Nanobody mutations against a nuclease

Target nuclease: MTAPVVAPAFTYRAQVVRWVDGDTVDLRVDLGFYASSEQRCRLLFVDTPERGQPGQHEATAFSTGYAPPGTPVVIRSEKGADKYGRFLVELMSPTADRTVNVALIEAGLAKPYFGGKKES

Starting nanobody, numbered sequentially: QVQLQESGGGLVQAGGSLRLSCAVSGIDSSDADMYWYRQAPGKQRELVAIIFSSGRIYYADSAKGRFTISRDNTKNTVYLQMDNLKPEDTAVYYCNAGRTSPAYWGQGTQVTVSS

Backbone model:
């Protein structure tokens, strides 16, 4: 093993600005080096109900309760933006033992979304 | 506008019970999602339970089986019944009706569980 063999982590500290809906969140992302970026992010591997469908409000309320505006979180985003310009993230609150991605599914408020079985 | 007042906290021995109340004004609590949070000394605020406007309920793992959230629409009040209390439940407990604003965090009600 030779230096500098450190795998890229694509892990960032962030702060929740607002939840747009159950699987879409505006984050202020700490990029280090005195830089930050406000980004609209989508939760990886989950699909919450669409507008006007049962459960849409509850999924949004759950995500907001999990990590209210102002909450410091940690995100992982290994891919660039999706075709709609949103970054795909896994999001972890410091007070939780699982990501909001998993918590939504476990609460019955989102379906797993697997575009391909090898996606992570 | 919307006002929330927590009450019912106190000192209780381990194994005991308390019922917290969240009196709501300015909105009909049955039309809102209502949340209970807690914050222990030196820790960040954590979600305890939700009662959705639909009546669906969520409990955090730390609360499951011991805490019960409920709503009395005639009194516009939300309750958190806490049973089999443990020292690690010691915290200030907050209720919340908004989905977007931390500015609605009041002073809360202190729960202290002694051995």
């Amino acid at each position: 093993m030779t230096a500098p063999v450190v795998a890229p982590a694509f892990t960032y500290r962030a702060q929740v600005v607002r939840w747009v809906d159950g699987d879409t969140v505006d984050l202020r992302v700490d990029l280090g080096f005195y830089a930050s970026s406000e980004q609209r992010c989508r939760l990886l591997f989950v699909d919450t109900p669409e507008r006007g469908q049962p459960g849409q409000h509850e999924a949004t309320a759950f995500s907001t309760g999990y990590a209210p505006p102002g909450t410091p979180v940690v995100i992982r985003s290994e891919k660039g933006a999706d075709k709609y310009g949103r970054f795909l993230v896994e999001l972890m609150s410091p007070t939780a033992d699982r990501t909001v991605n998993v918590a939504l599914i476990e609460a019955g408020l989102a379906k797993p979304y697997f575009g391909g079985k090898k996606e992570s | 506008q919307v006002q929330l007042q927590e009450s019912g906290g106190g000192l209780v021995q381990a194994g005991g019970s308390l019922r917290l109340s969240c009196a709501v004004s300015g909105i009909d609590s049955s039309d809102a999602d209502m949340y209970w949070y807690r914050q222990a000394p030196g820790k960040q605020r954590e979600l305890v339970a939700i009662i959705f406007s639909s009546g669906r309920i969520y409990y955090a793992d730390s609360a499951k089986g011991r805490f019960t959230i409920s709503r009395d629409n005639t009194k516009n009040t939300v309750y958190l019944q806490m049973d089999n209390l443990k020292p690690e439940d010691t915290a200030v407990y907050y209720c919340n009706a908004g989905r977007t604003s931390p500015a609605y965090w009041g002073q809360g009600t202190q729960v202290t569980v002694s051995s």

All structures and binding outcomes here are computed predictions, not measurements.

Round 1. Tyr35Trp and Ser53Tyr are made together. The nanobody's Tyr35, in CDR1, hydrogen-bonds to the backbone of target Ala61 and rests against Gly65, while Ser53, in CDR2, grazes target His57. The variant is predicted to bind far more weakly, and the starting sequence remains the working design. No reliable binding geometry emerges. Either larger side chain could crowd the interface.

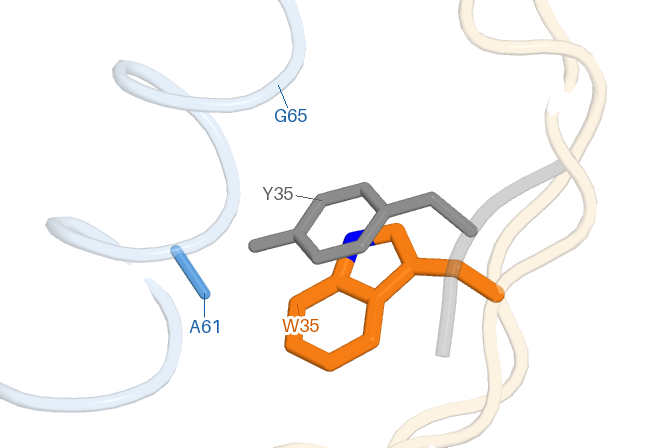
Tyr35Trp beside target Ala61 and Gly65, with the old side chain gray, the new one orange and target residues blue. These views use one predicted model apiece and draw its polar contacts as dashes; the text goes by what most predictions agree on, which may be fewer bonds.

Round 2. Asp33Phe in CDR1 is paired with Thr100Gly in CDR3. Asp33 hydrogen-bonds to target His57 and lies against it and Ala61; Thr100 only brushes target Pro69. Predicted binding is much weaker, and both mutations are dropped. The complex is too uncertain to read. Phenylalanine cannot keep the hydrogen bond, though glycine may also loosen CDR3.

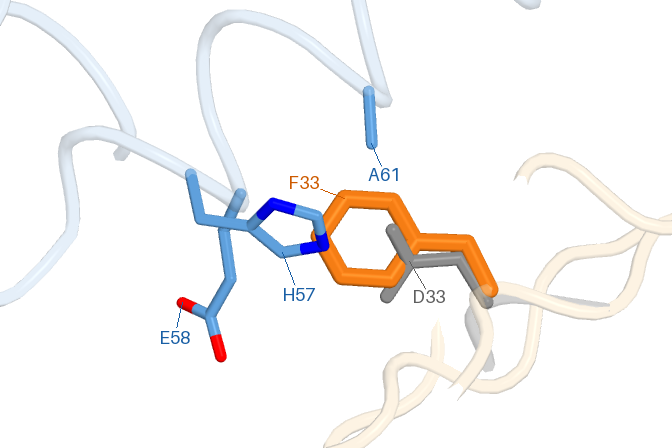
Asp33Phe near target His57, Glu58 and Ala61.

Round 3. Ile57Thr in CDR2 and Ala103Met in CDR3 replace two residues that have no lasting contact with the target. The pair is predicted to bind more tightly and enters the working design. Met103 reaches target Pro68 and Pro69, Thr57 stays clear, and the nanobody's Arg56 loses touch with target Leu109. Methionine against proline rings is a plausible hydrophobic gain, but neither mutation is tested alone.

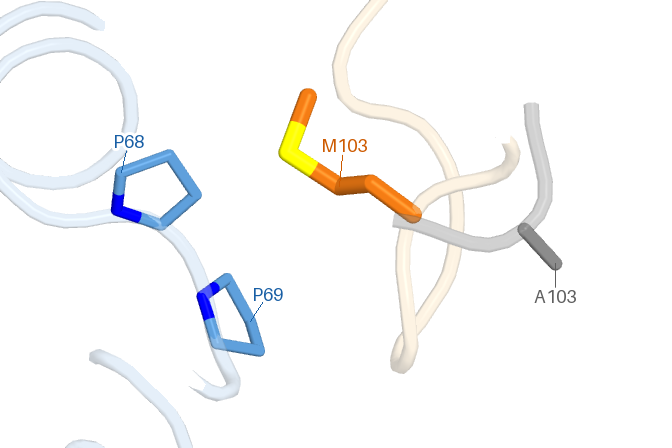
Ala103Met beside target Pro68 and Pro69.

Round 4. Arg56Met comes with Met103Gln. Arg56, in CDR2, forms a salt bridge with target Glu58 and a hydrogen bond to the backbone of Ala107; Met103 lies on the two target prolines. The variant is predicted to bind much more weakly and is set aside, with no trustworthy placement on the target. Losing the charge pair or putting an amide against the prolines could each be costly.

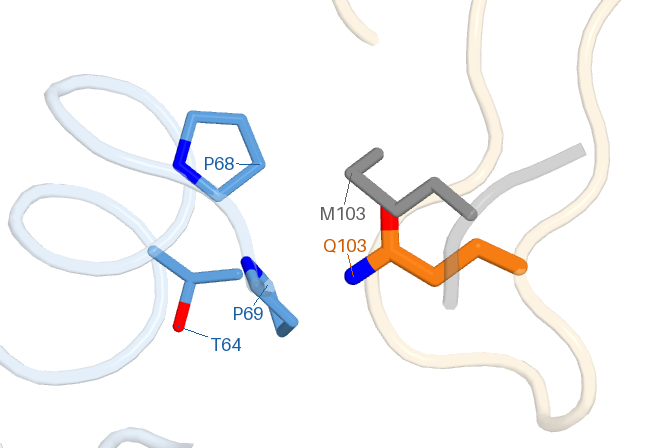
Met103Gln near target Thr64, Pro68 and Pro69.

Round 5. Tyr35Ala shortens the residue that hydrogen-bonds to the backbone of target Ala61 and covers Ala61 and Gly65. Binding is predicted to be far weaker, so tyrosine stays. No dependable complex is modelled. Alanine and glycine leave the target helix exposed here, and a methyl group probably can neither cover it nor replace the hydrogen bond.

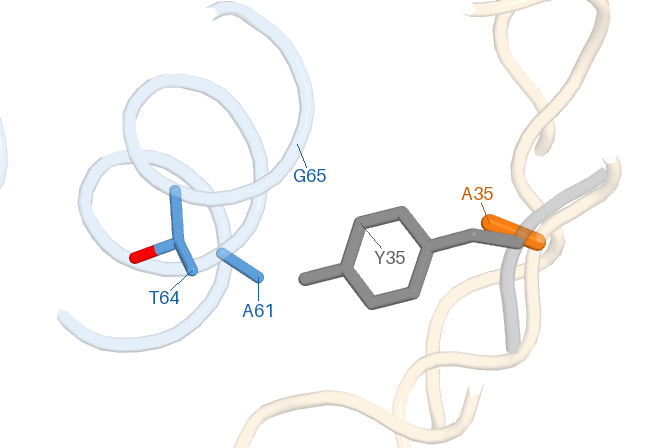
Tyr35Ala near target Ala61, Thr64 and Gly65.

Round 6. Arg56Phe puts an aromatic ring in place of the arginine that engages target Glu58 and the Ala107 backbone. This variant is predicted to bind far more weakly and is discarded. Its position on the target is unresolved. Like methionine in round 4, phenylalanine offers neither positive charge nor a hydrogen-bond donor, suggesting that hydrophobic bulk is a poor substitute here.

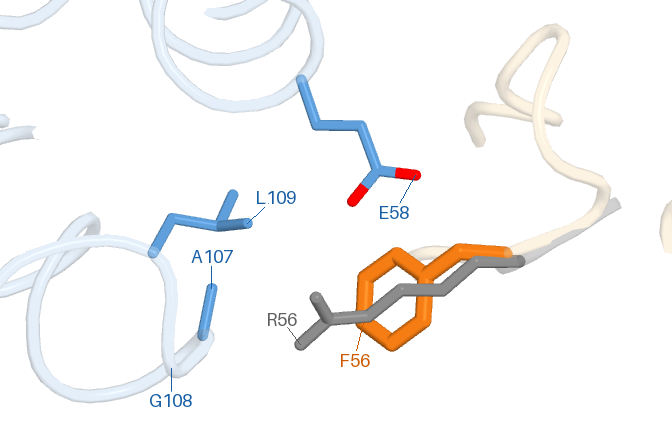
Arg56Phe near target Glu58, Ala107 and Leu109.

Round 7. Tyr35Arg places a long, charged side chain where tyrosine meets target Ala61 and Gly65. The prediction is for much weaker binding, and the working design is unchanged. No convincing arrangement is found. Arginine can donate hydrogen bonds, but its flexibility and charge probably suit this uncharged patch less well than tyrosine's flat ring.

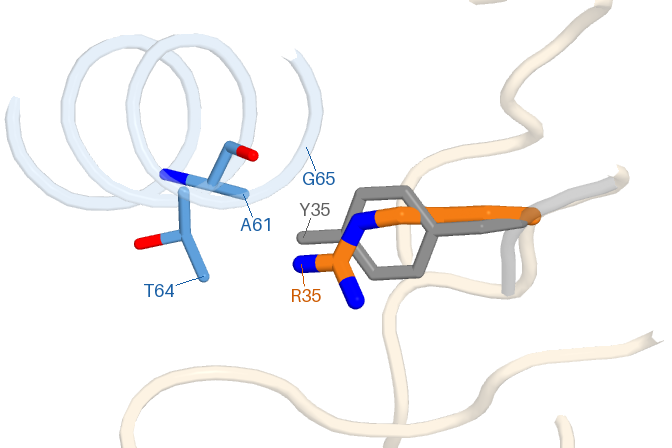
Tyr35Arg near target Ala61, Thr64 and Gly65.

Round 8. Tyr58Trp enlarges a CDR2 aromatic that sits against target Phe62 and Ala107. The variant is predicted to bind more tightly and becomes the working design. Trp58 keeps both partners and adds target Tyr66, although the nanobody's Tyr37 parts from Pro68 and Met103 from Pro69. The broader indole ring probably covers this aromatic patch well enough to outweigh those losses.

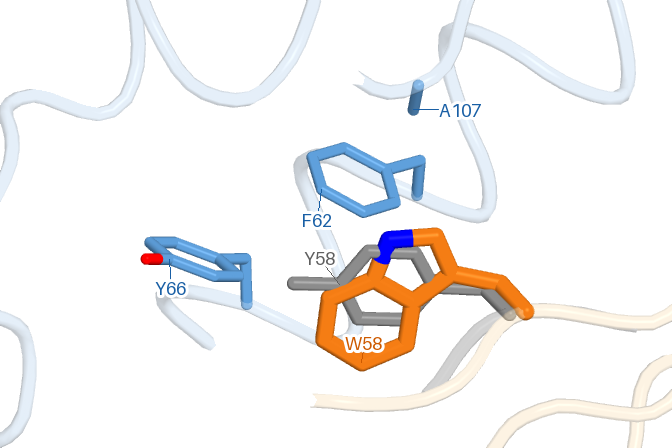
Tyr58Trp beside target Phe62, Tyr66 and Ala107.

Round 9. Ser29Phe alters a CDR1 residue with no persistent target contact. The variant is predicted to bind about as tightly as the working design, which keeps its serine. Phe29 finds no partner either, so its extra hydrophobic surface apparently goes unused.

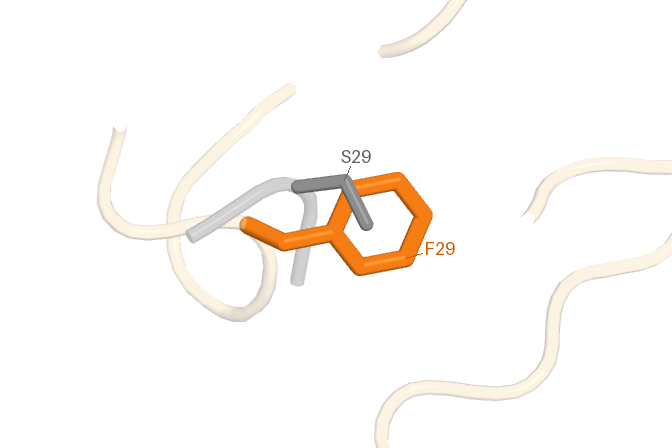
Ser29Phe, with no target residue close enough to draw.

Round 10. Ile50Gly and Ser53Asn both change CDR2, where Ile50 leans on target Phe62 and Ser53 skims target His57. Together they are predicted to bind much more weakly, and neither is kept. The model settles on no clear complex. Glycine may leave a cavity beside Phe62, although asparagine could share the blame.

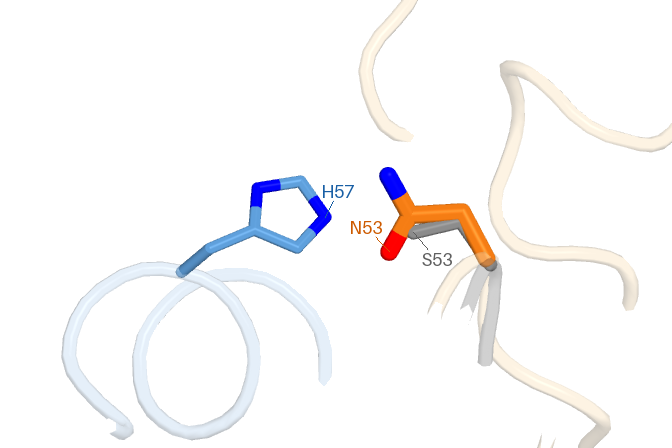
Ser53Asn near target His57.

Round 11. Asp33Glu lengthens the acid that hydrogen-bonds to target His57 and touches Ala61, while Tyr35Phe removes the hydroxyl from the residue bonded to the Ala61 backbone and lying over Gly65. Predicted binding weakens sharply, and the pair is dropped. The new contacts cannot be read reliably. Both mutations are conservative, yet each could disturb a hydrogen bond.

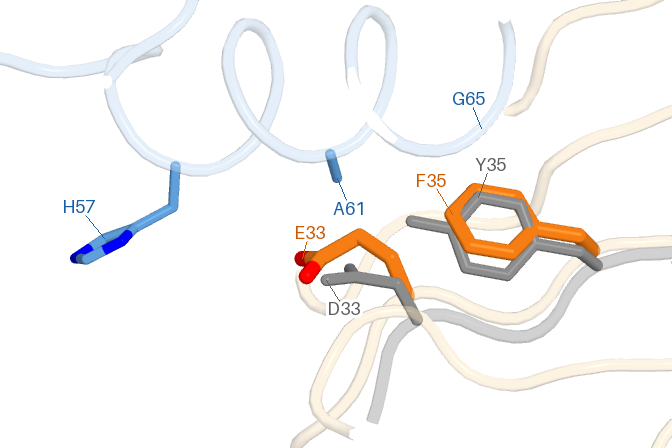
Asp33Glu and Tyr35Phe near target His57, Ala61 and Gly65.

Round 12. Trp58Met is combined with Met103Trp. Trp58 spans target Phe62, Tyr66 and Ala107, and Met103 touches target Pro68. The variant is predicted to bind far more weakly and is not carried forward. It has no well-defined binding position. Methionine may cover the aromatic patch poorly, or tryptophan may be too bulky beside the proline.

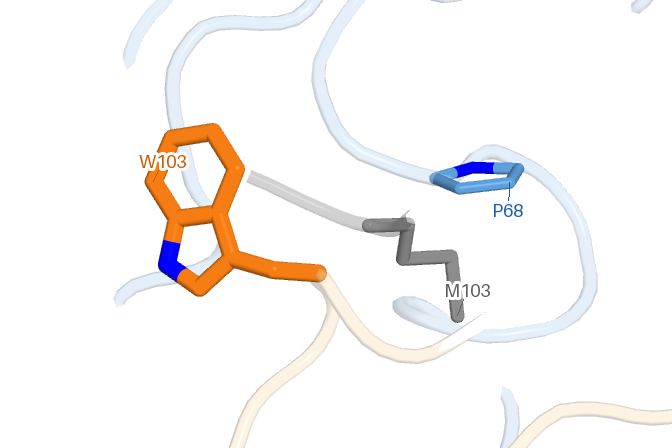
Met103Trp near target Pro68.

Round 13. Asp33Glu is now made alone, at the residue that contacts target His57 and Ala61. It is predicted to bind much more weakly, so aspartate stays. Again no credible complex results. The charge is preserved, which suggests that one extra methylene spoils the fit against His57. This mutation could account for round 11 by itself, leaving the effect of Tyr35Phe unknown.

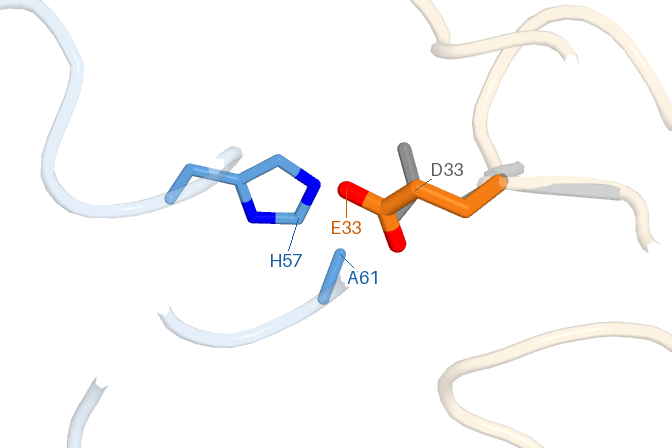
Asp33Glu near target His57 and Ala61.

Round 14. Trp58Phe shrinks the ring lying against target Phe62, Tyr66 and Ala107, and Ser101Asn changes a CDR3 residue with no regular target contact. The variant is predicted to bind more weakly and is set aside. Phe58 retains Phe62 and Ala107 but misses Tyr66, while Asn101 gains target Pro69. Together with round 8, this suggests that reaching Tyr66 helps, though the effect of Asn101 is not separated.

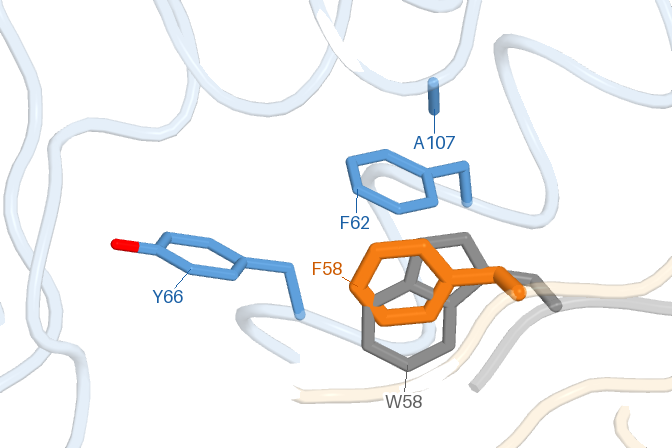
Trp58Phe beside target Phe62, Tyr66 and Ala107.

Round 15. Asp31Glu in CDR1 accompanies Gly98Leu in CDR3; neither original residue consistently touches the target. The variant is predicted to bind more tightly, and both mutations join the working design. Leu98 settles against target Thr64 and Pro68, Met103 largely withdraws from Pro68, and Glu31 remains out of contact. Leucine plausibly fills space that glycine left empty, although a contribution from Glu31 cannot be excluded.

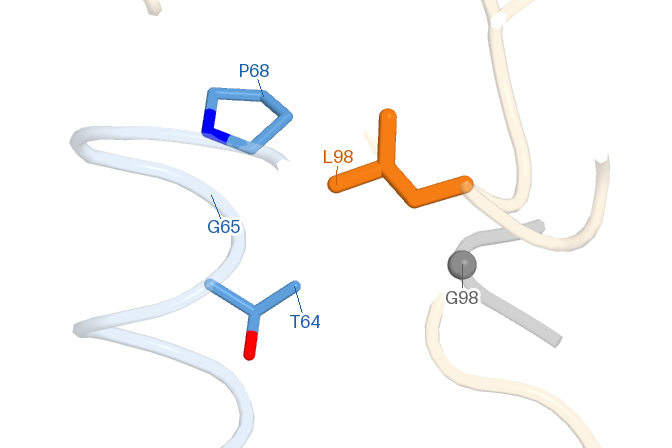
Gly98Leu beside target Thr64, Gly65 and Pro68.

Round 16. Ser54Lys is paired with Met103Tyr. Ser54, in CDR2, hydrogen-bonds to target Glu58, and Met103 now only grazes target Pro68 and Pro69. Far weaker binding is predicted, and both mutations are discarded. No reliable geometry is obtained. Lysine complements glutamate in charge but may be too long for this spot, and tyrosine may crowd the prolines.

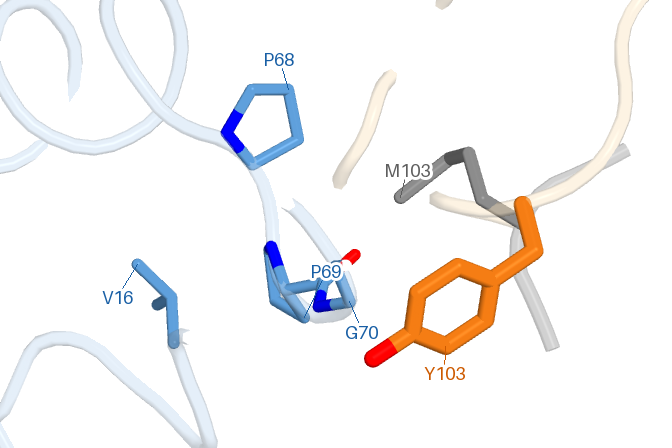
Met103Tyr near target Pro68 and Pro69.

Round 17. Ser54Gly removes the side chain that hydrogen-bonds to target Glu58. The variant is predicted to bind much more weakly, so serine is retained. The complex is again uncertain. The missing hydroxyl is a likely cause, though glycine could also make the loop more flexible.

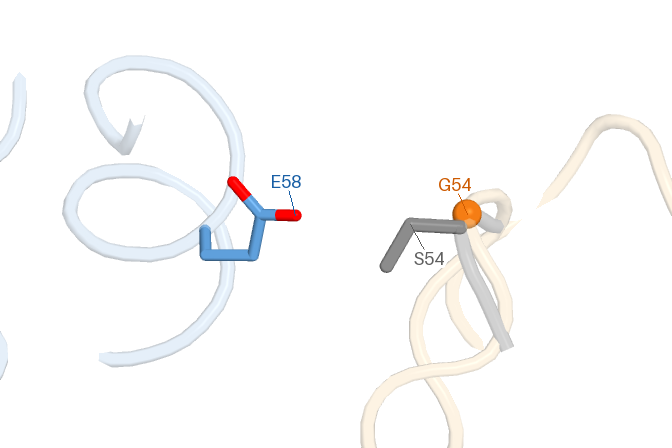
Ser54Gly near target Glu58.

The best design is the working design from round 15, carrying Asp31Glu, Ile57Thr, Tyr58Trp, Gly98Leu and Ala103Met. It is predicted to bind far more tightly than the starting nanobody, with a confidently modelled interface.

Final nanobody: QVQLQESGGGLVQAGGSLRLSCAVSGIDSSEADMYWYRQAPGKQRELVAIIFSSGRTWYADSAKGRFTISRDNTKNTVYLQMDNLKPEDTAVYYCNALRTSPMYWGQGTQVTVSS

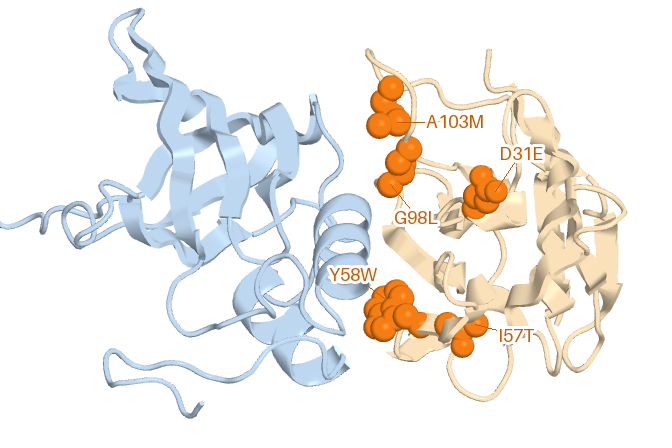
The whole final complex, with the target pale blue, the nanobody pale orange and side chains that differ from the start as orange spheres.

The predictions favor a binder that covers the target helix from His57 to Tyr66 with closely fitted polar groups. On the nanobody, these are a short acid, Asp33, for target His57; a small hydroxyl, Ser54, for Glu58; and Tyr35 and Tyr37 for the backbone of Ala61 and Gly65. Arginine is also preferred over phenylalanine at nanobody position 56, although its salt bridge is not evident in the final model. The nanobody's Asp61 pairs with target Arg98, but neither it nor Tyr37 is varied.

Around these anchors, the predictions favor hydrophobic coverage. Nanobody Ile50 and a large aromatic at 58 meet target Phe62, and Phe52 lies against Glu58 and Ala61. Tryptophan does best at 58, though only its Phe62 contact clearly persists in the final model. Aliphatic side chains in CDR3, Leu98 and earlier Met103, appear to suit the surface around target Pro68, with the caveat that each arrives alongside another mutation.

The changes to avoid, on these predictions, are lengthening Asp33, shrinking or charging Tyr35, removing the Ser54 side chain and making position 56 hydrophobic. Added bulk that reaches no target residue, as at position 29, brings no predicted gain.